# Substitutions in a nanobody against a Klebsiella family 2 glycosyltransferase

Target, a Klebsiella glycosyltransferase family 2 protein sequence: MSVSIIIPVYNVSSYLEEAINSVLEQISKNDEIIIVNDGSTDDSGEKIDCLYSNHPNVIIIHTTNYGLGGARNNGLKHATKEFVYYFDSDDILSPGLIESFYGFVE

Starting nanobody, numbered sequentially along the chain: EVQLVESGGGLVQAGGSLRLSCAASGFIISDYFTTWYRQAPGKEREWVAAITTDGGTDYADSVKGRFTISRDNSKNTVYLQMNSLKPEDTAVYYCNVKPQYTKGIARAYWGQGTQVTVSS

Computed backbone of the complex, before any changes:
């Protein structure tokens, strides 16, 4: 089982690291994380590049702002795994959510 | 049973055209985000064109102006019209669908691929 996890990012510099790291701790080697920086005006894009550009499971996409639906669509174009999961910044505030999702993979 | 079947590939001279088809069965293709991917020998699979459930289209820079994605709902089929083909377009082309508005996990579906070979 493999999952493409799509994470839209827009002006979330203050909590993006905690959120994305929580996802990284829960994925398997076959999973991919697609981070879509939807034209952030804060330093979110720079922070993503700094923290995650060398991670083998992370794909980083920078675009102009298209809104949440557009950011998801931009991520979907790169999603090649068996399953897709739409992860929003609001989901980051729900500890254990990703963990319970991967528990169902078994 | 859900299936996607690609067809329309073949051998064509540079500058020529092909139309690929992605026929869906077991579901309504217009309910899905549809992407054409391609994979050349020794390269990673890459997206080339996408069509949204609402009919919005997008293209990779390498194919803009040459490729057109479209959908015929009466035939439950998505097409990729490929014009002005170049040798670098040589690849296996894959059709993929993903649910666009699902909460939680959702399965993606892939066709078997169709070979496109562009000779110079």
């Amino acid at each position: 089982m493999s999952v493409s996890i799509i994470i839209p990012v827009y002006n979330v510099s203050s909590y993006l690291e905690e959120a994305i790291n929580s996802v990284l701790e829960q994925i398997s080697k076959n999973d991919e994380i697609i981070i879509v920086n939807d034209g952030s005006t804060d330093d979110s894009g720079e922070k993503i590049d700094c923290l995650y550009s060398n991670h083998p499971n992370v794909i980083i996409i920078h675009t102009t702002n298209y809104g949440l639906g557009g950011a998801r669509n931009n991520g979907l174009k790169h999603a090649t795994k068996e399953f897709v999961y739409y992860f929003d910044s609001d989901d980051i505030l729900s500890p254990g959510l990703i963990e319970s999702f991967y528990g169902f993979v078994e | 049973e859900v299936q996607l079947v690609e067809s329309g590939g073949g051998l064509v001279q540079a500058g020529g055209s092909l139309r690929l088809s992605c026929a869906a069965s077991g579901f309504i293709i217009s309910d899905y985000f549809t992407t054409w991917y391609r994979q050349a020998p020794g390269k990673e699979r890459e997206w080339v064109a996408a069509i949204t459930t609402d009919g919005g289209t997008d293209y990779a820079d390498s194919v803009k102006g040459r490729f057109t994605i479209s959908r015929d709902n009466s035939k439950n089929t998505v097409y990729l019209q490929m014009n002005s083909l170049k040798p670098e377009d040589t690849a296996v082309y894959y059709c993929n669908v993903k649910p666009q508005y699902t909460k939680g996990i959702a399965r993606a579906y892939w066709g078997q691929g169709t070979q496109v070979t562009v000779s110079s």

All structures and outcomes here are computed predictions, untested by experiment.

## Trial 1: Ala50 to Glu

Changing Ala50 to Glu in the binder's CDR2 brings a possible loss of predicted affinity relative to the incumbent, the best design so far. Like alanine, glutamate packs against the target's Lys77, but it forms no salt bridge. Binder Asp58 already pairs with that lysine, so a second acid may add charge without a partner. The starting design remains the incumbent.

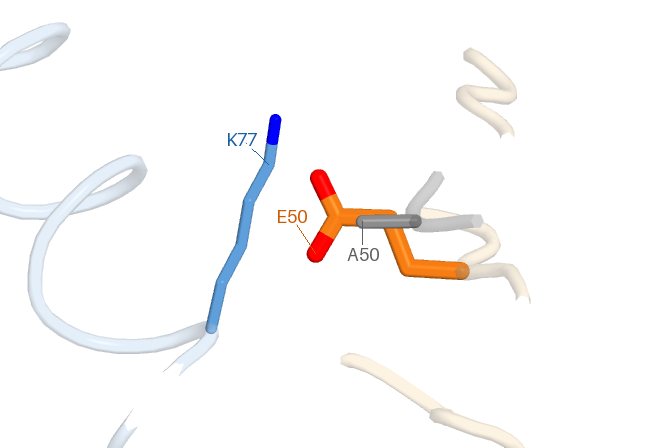
Ala50 to Glu beside Lys77, with the old side chain gray, the new one orange and the target blue. Throughout, dashed lines are the polar contacts of just the one model drawn; only those that persist from model to model count as bonds in the text.

## Trial 2: Phe33 to Ser and Ala50 to Phe

Phe33 to Ser in CDR1, together with Ala50 to Phe, is expected to leave binding about as it is. Phe33 lies against the target's helical residues Asn73, Leu76 and Lys77, whereas serine only grazes Leu76. The new Phe50 covers all three, suggesting that one ring compensates for the other. Neither substitution is kept.

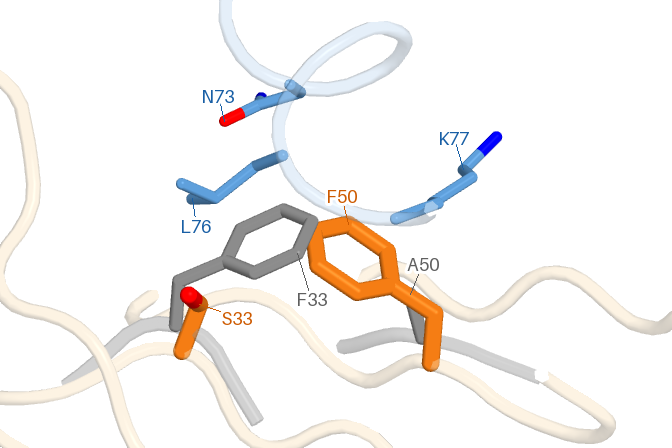
Phe33 to Ser and Ala50 to Phe, with target Asn73, Leu76 and Lys77.

## Trial 3: Ala50 to Val and Lys98 to Leu

With Ala50 to Val and, in CDR3, Lys98 to Leu, predicted binding appears greatly diminished. No reliable bound arrangement emerges. In the incumbent, Lys98 hydrogen-bonds to the backbone of target Leu76 and Ala79, which a leucine side chain cannot do. That is a plausible cause, although Val50 may contribute. Both are discarded.

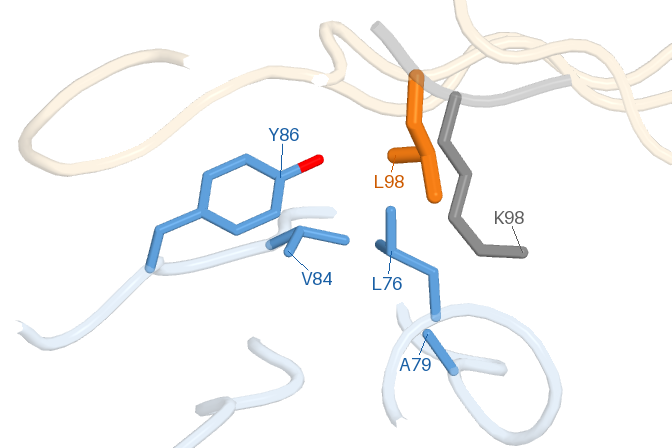
Lys98 to Leu, with target Leu76, Ala79, Val84 and Tyr86.

## Trial 4: Ala108 to Lys

The Ala108 to Lys form is predicted to perform far worse than the incumbent. Ala108, in CDR3, makes a main-chain hydrogen bond with target Glu82. A lysine might seem a good partner for that acid, but the variant cannot be placed on the target with confidence, leaving no contacts to explain the loss.

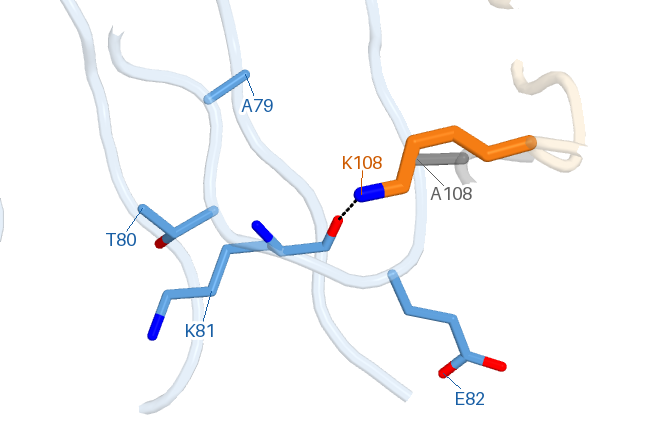
Ala108 to Lys, with target residues Ala79 through Glu82.

## Trial 5: Ala108 to Leu

Given Ala108 to Leu, the model would expect weaker binding. Leucine keeps the main-chain bond and adds packing against target Ala79, Glu82, Phe83 and Val84. However, binder Lys98 loses its hydrogen bond to Leu76 and its packing on Ala79. The extra bulk may disturb a neighbor that matters more, and alanine stays.

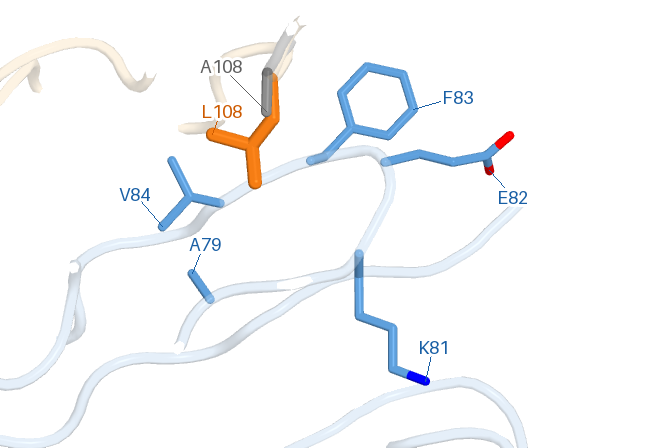
Ala108 to Leu, with target Ala79 and Lys81 through Val84.

## Trial 6: Ile105 to Leu and Ala108 to Gln

Given Ile105 to Leu and Ala108 to Gln, both in CDR3, the variant is expected to bind less well than the incumbent. Leu105 keeps target Phe83 but trades Phe101 for Met1 and Val3. Gln108 adds hydrogen bonds to the target backbone at Ala79 and Lys81, while binder Tyr37 loses contact with Thr80. The two effects cannot be separated, and the pair is dropped.

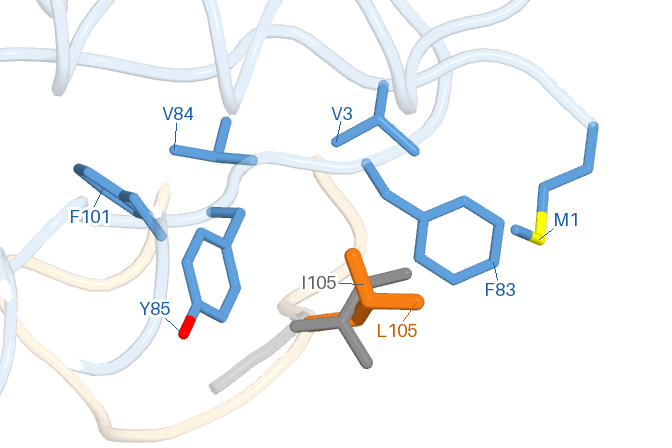
Ile105 to Leu, with target Met1, Val3, Phe83, Val84, Tyr85 and Phe101.

## Trial 7: Gly104 to Thr

Gly104 to Thr in CDR3 brings a possible gain in predicted affinity. Both residues only brush the target strand around Val84 and Tyr85, and the gains lie elsewhere. Binder Tyr101 now packs on target Tyr86 and hydrogen-bonds to Asp88, while Lys98 reaches Val84. Replacing a flexible glycine may steady the loop. This variant becomes the incumbent.

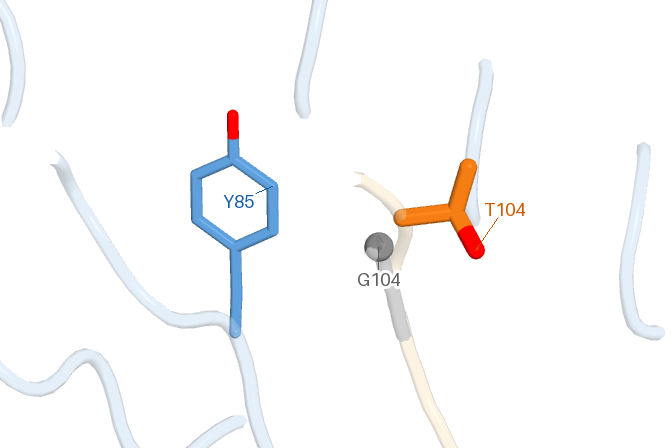
Gly104 to Thr beside target Tyr85.

## Trial 8: Lys103 to Val and Ala106 to Leu

Lys103 to Val with Ala106 to Leu, both in CDR3, is expected to weaken binding substantially. Position 103 has little target contact before or after, and Leu106 preserves alanine's main-chain bond to target Val84. Yet binder Tyr101 no longer packs on Arg72 or Tyr86, and Tyr37 loses Thr80, suggesting that the loop sits differently. Neither is retained.

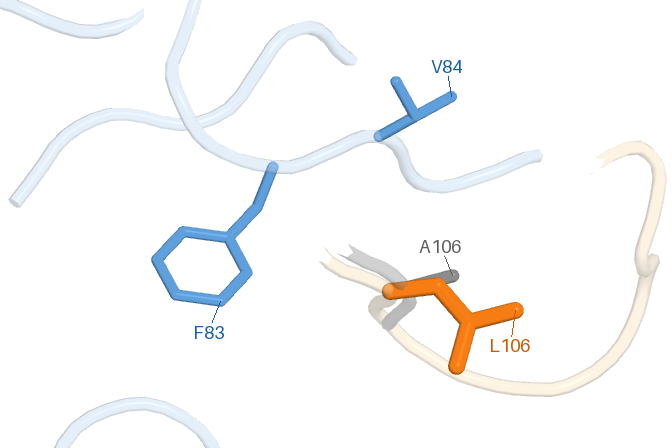
Ala106 to Leu, with target Phe83 and Val84.

## Trial 9: Ala106 to Leu

With Ala106 to Leu alone, predicted binding appears diminished. The bond to target Val84 survives and binder Ile105 gains contact with Tyr85, but Tyr101 loses its hydrogen bond to Asp88. Leucine's bulk may shift the loop, so alanine stays. The milder loss here implies that Val103 added to the previous trial's penalty.

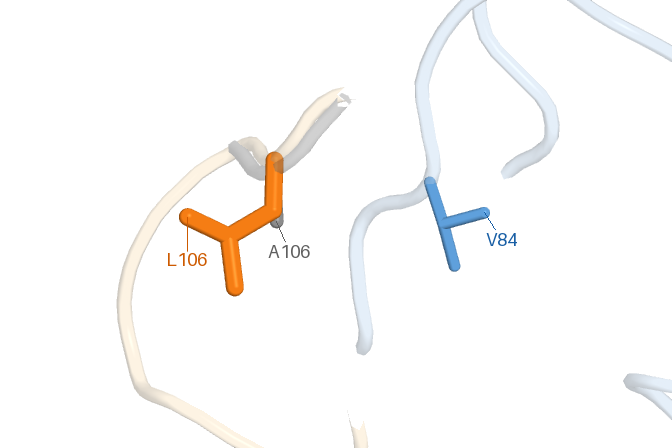
Ala106 to Leu beside target Val84.

## Trial 10: Phe33 to Leu and Ala50 to Ser

The form carrying Phe33 to Leu and Ala50 to Ser is predicted to bind far worse than the incumbent. Leu33 holds target Leu76 but gives up Asn73 and Lys77, and Ser50 makes no lasting contact. Unlike in trial 2, no replacement ring covers the helix, which may explain the difference. The pair is discarded.

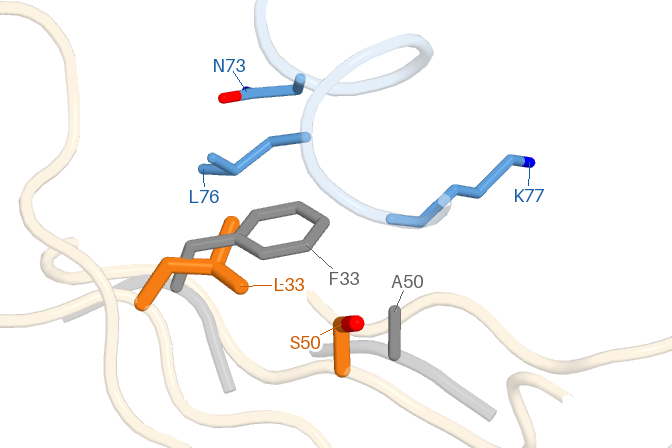
Phe33 to Leu and Ala50 to Ser, with target Asn73, Leu76 and Lys77.

## Trial 11: Thr104 to Ser

Given Thr104 to Ser, the model would expect essentially unaltered binding. Serine grazes target Val84 and Tyr85 as threonine does, and also brushes Phe101. Threonine's methyl group thus seems dispensable, consistent with a role in loop shape more than packing. The incumbent keeps Thr104.

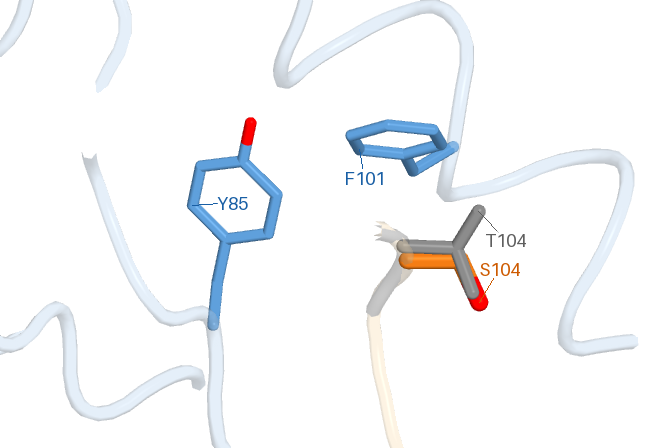
Thr104 to Ser, with target Tyr85 and Phe101.

## Trial 12: Asp58 to Trp

Given Asp58 to Trp in CDR2, the variant is expected to fall short of the incumbent. Tryptophan packs on target Asn74, but the salt bridge to Lys77 disappears, as does binder Ala50's contact with that lysine. The new packing apparently does not repay the lost charge pair, and aspartate stays.

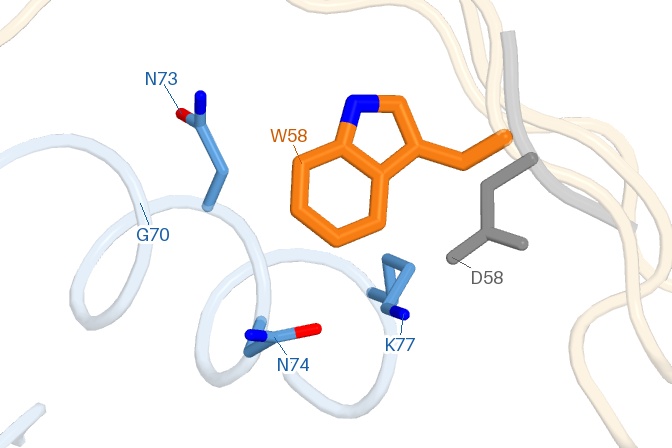
Asp58 to Trp, with target Gly70, Asn73, Asn74 and Lys77.

## Trial 13: Asp58 to Asn and Gln100 to Asn

Asp58 to Asn, with Gln100 to Asn in CDR3, brings a possible loss of predicted affinity. Asn58 still touches target Lys77 but, being neutral, cannot form the salt bridge. Position 100 only skims Tyr86 in either form. The missing charge is the likelier cause, in line with trial 12, though it is not isolated here. Both are dropped.

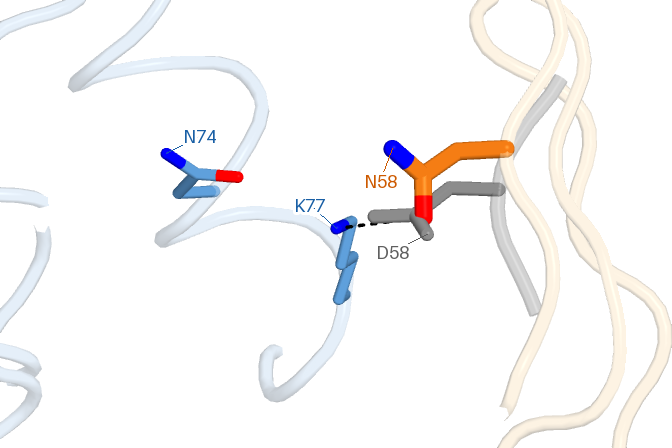
Asp58 to Asn, with target Asn74 and Lys77.

## Trial 14: Ala108 to Asn

Ala108 to Asn is expected to weaken binding. Asparagine keeps the main-chain bond to target Glu82, adds a hydrogen bond to the Lys81 backbone and packs along Glu82 to Val84. Meanwhile, binder Lys98 loses contact with Val84. Charged, nonpolar and polar replacements have all fared worse than alanine, suggesting that size is the constraint. Alanine stays.

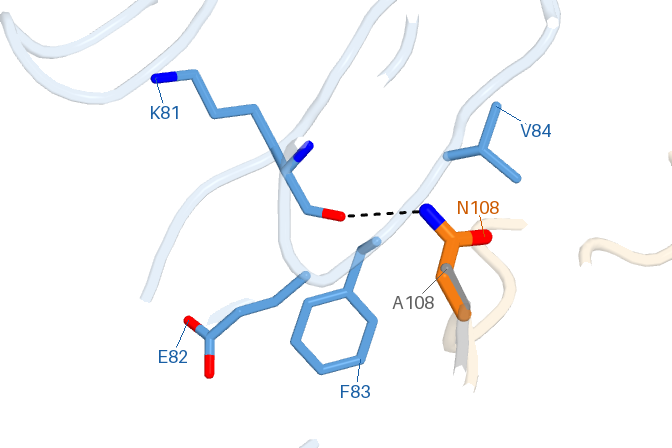
Ala108 to Asn, with target residues Lys81 through Val84.

## Trial 15: Thr102 to Ser and Ile105 to Phe

With Thr102 to Ser and Ile105 to Phe in CDR3, predicted binding appears enhanced. Position 102 remains at the fringe of target Tyr86. Phe105 keeps isoleucine's contacts with target Val3 and Phe101, leaves Phe83, and gains Tyr85, Leu97 and Ile98.

The ring plausibly fills this hydrophobic patch between strands and helix more fully, though neither substitution is tested alone. Binder Tyr101 loses its bond to Asp88, so that bond seems inessential. Both substitutions pass into the new incumbent.

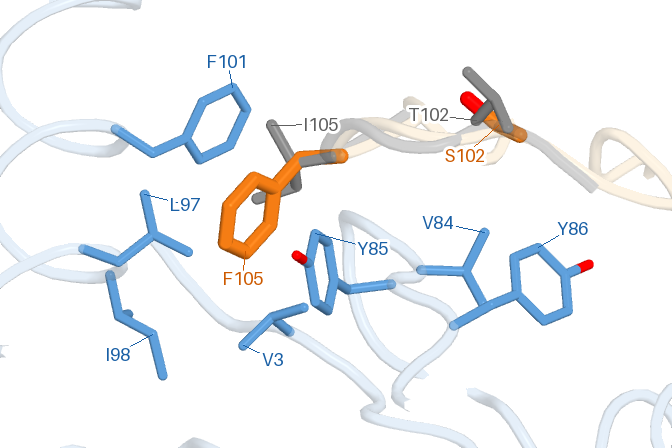
Thr102 to Ser and Ile105 to Phe, with target Val3, Val84, Tyr85, Tyr86, Leu97, Ile98 and Phe101.

## Trial 16: Ala106 to Leu

The Ala106 to Leu form is predicted to perform worse than this incumbent. Leucine keeps the bond to target Val84 and now packs on Tyr86, but binder Gln100 loses its backbone hydrogen bond to Tyr86 and its packing on Asn73. As in trial 9, the larger side chain seems to unsettle the loop, and it is not kept.

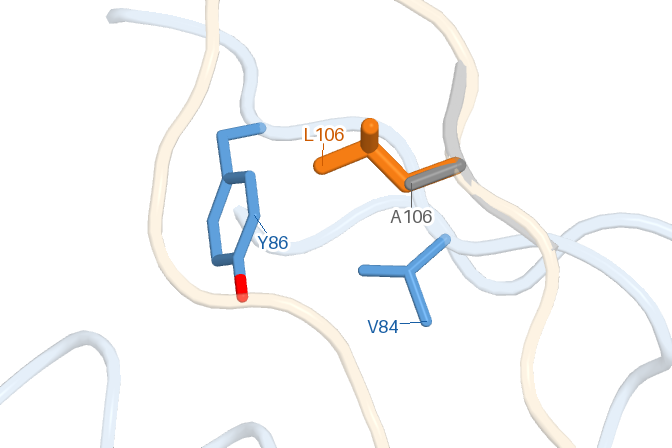
Ala106 to Leu, with target Val84 and Tyr86.

## Trial 17: Thr52 to Pro

Given Thr52 to Pro in CDR2, the model would expect diminished binding. Proline packs on target Asn73, which threonine only grazes, and binder Gln100 switches from packing on Asn73 to hydrogen-bonding with it. Binder Tyr101, however, loses both Arg72 and Tyr86. The local gain may come at CDR3's expense, and threonine stays.

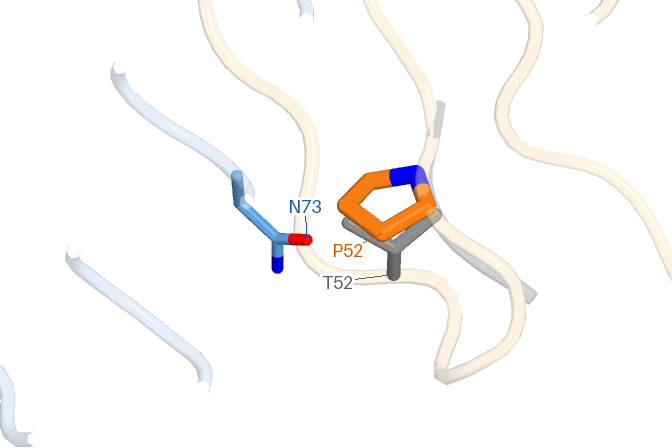
Thr52 to Pro beside target Asn73.

## Trial 18: Pro99 to Glu and Ala106 to Leu

Given Pro99 to Glu and Ala106 to Leu in CDR3, the variant is expected to fall far short of the incumbent. Both positions keep their backbone bonds, to target Tyr86 and Val84 respectively, and Gln100 again loses its bond to Tyr86. The contacts do not explain why the loss exceeds that for Leu106 alone, but proline's rigidity may help shape the loop. Neither is kept.

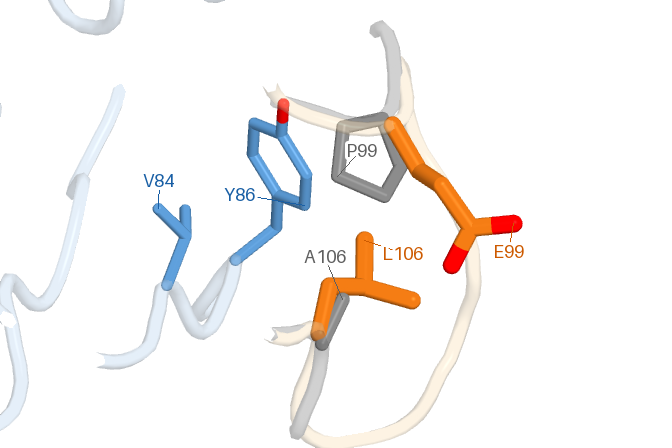
Pro99 to Glu and Ala106 to Leu, with target Val84 and Tyr86.

## Trial 19: Lys98 to Glu and Thr104 to Ile

Lys98 to Glu with Thr104 to Ile brings a possible large loss of predicted affinity. The model finds no dependable complex. Glutamate cannot donate lysine's hydrogen bonds to the backbone of target Leu76 and Ala79, and its charge would suit carbonyl oxygens poorly. This echoes trial 3, although Ile104 may share responsibility. The incumbent stands.

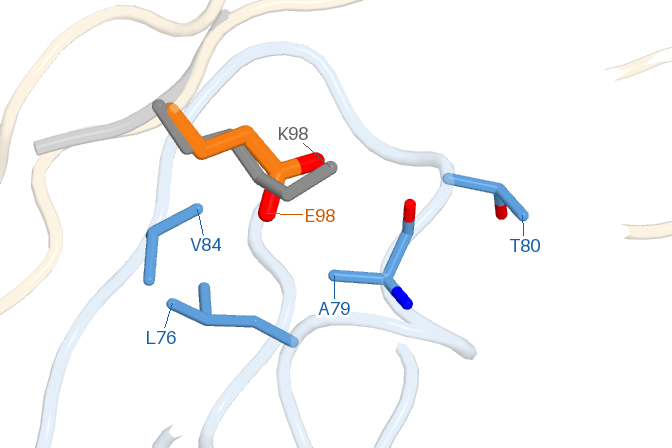
Lys98 to Glu, with target Leu76, Ala79, Thr80 and Val84.

## The resulting design

The best design comes from trial 15 and carries Thr102 to Ser, Gly104 to Thr and Ile105 to Phe. It is predicted to bind better than the starting nanobody, with a confidently modelled interface.

Final sequence: EVQLVESGGGLVQAGGSLRLSCAASGFIISDYFTTWYRQAPGKEREWVAAITTDGGTDYADSVKGRFTISRDNSKNTVYLQMNSLKPEDTAVYYCNVKPQYSKTFARAYWGQGTQVTVSS

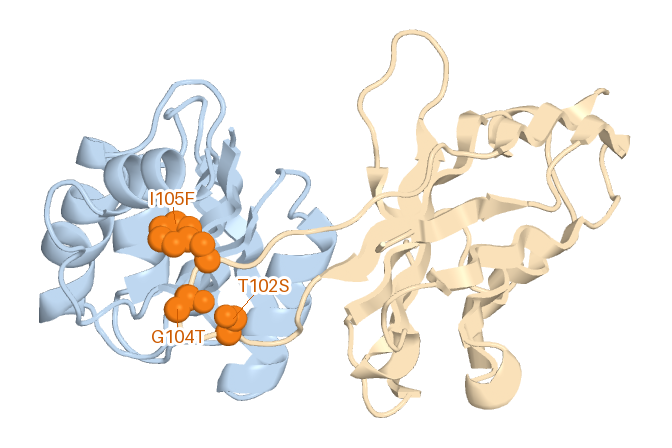
The final complex, with the target pale blue, the binder pale orange and the substituted side chains as orange spheres.

## What this target wants from a binder

Along the target helix, the predictions favor an aromatic ring over Asn73, Leu76 and Lys77, supplied by binder Phe33, and an acid at position 58 to pair with Lys77. They also favor keeping Lys98 to donate hydrogen bonds to the backbone of target Leu76 and Ala79, although it is never changed alone. Framework residues Tyr37, Trp47 and Trp110 contact target Lys77 and Thr80 but are not varied.

Along the target's stretch from Glu82 to Tyr86, the predictions favor main-chain bonding from binder Pro99, Gln100, Ala106 and Ala108, with threonine or serine at 104. Binder Tyr101 and Arg107 add packing, and the best design places a large aromatic side chain at 105 against target Val3, Tyr85, Leu97, Ile98 and Phe101.

The predictions disfavor enlarging Ala106 or Ala108, removing the charge at 58 or 98, placing glutamate at 50 or proline at 52, and leaving the helix without an aromatic ring. An added contact is a poor guide when it displaces those that neighboring residues already make.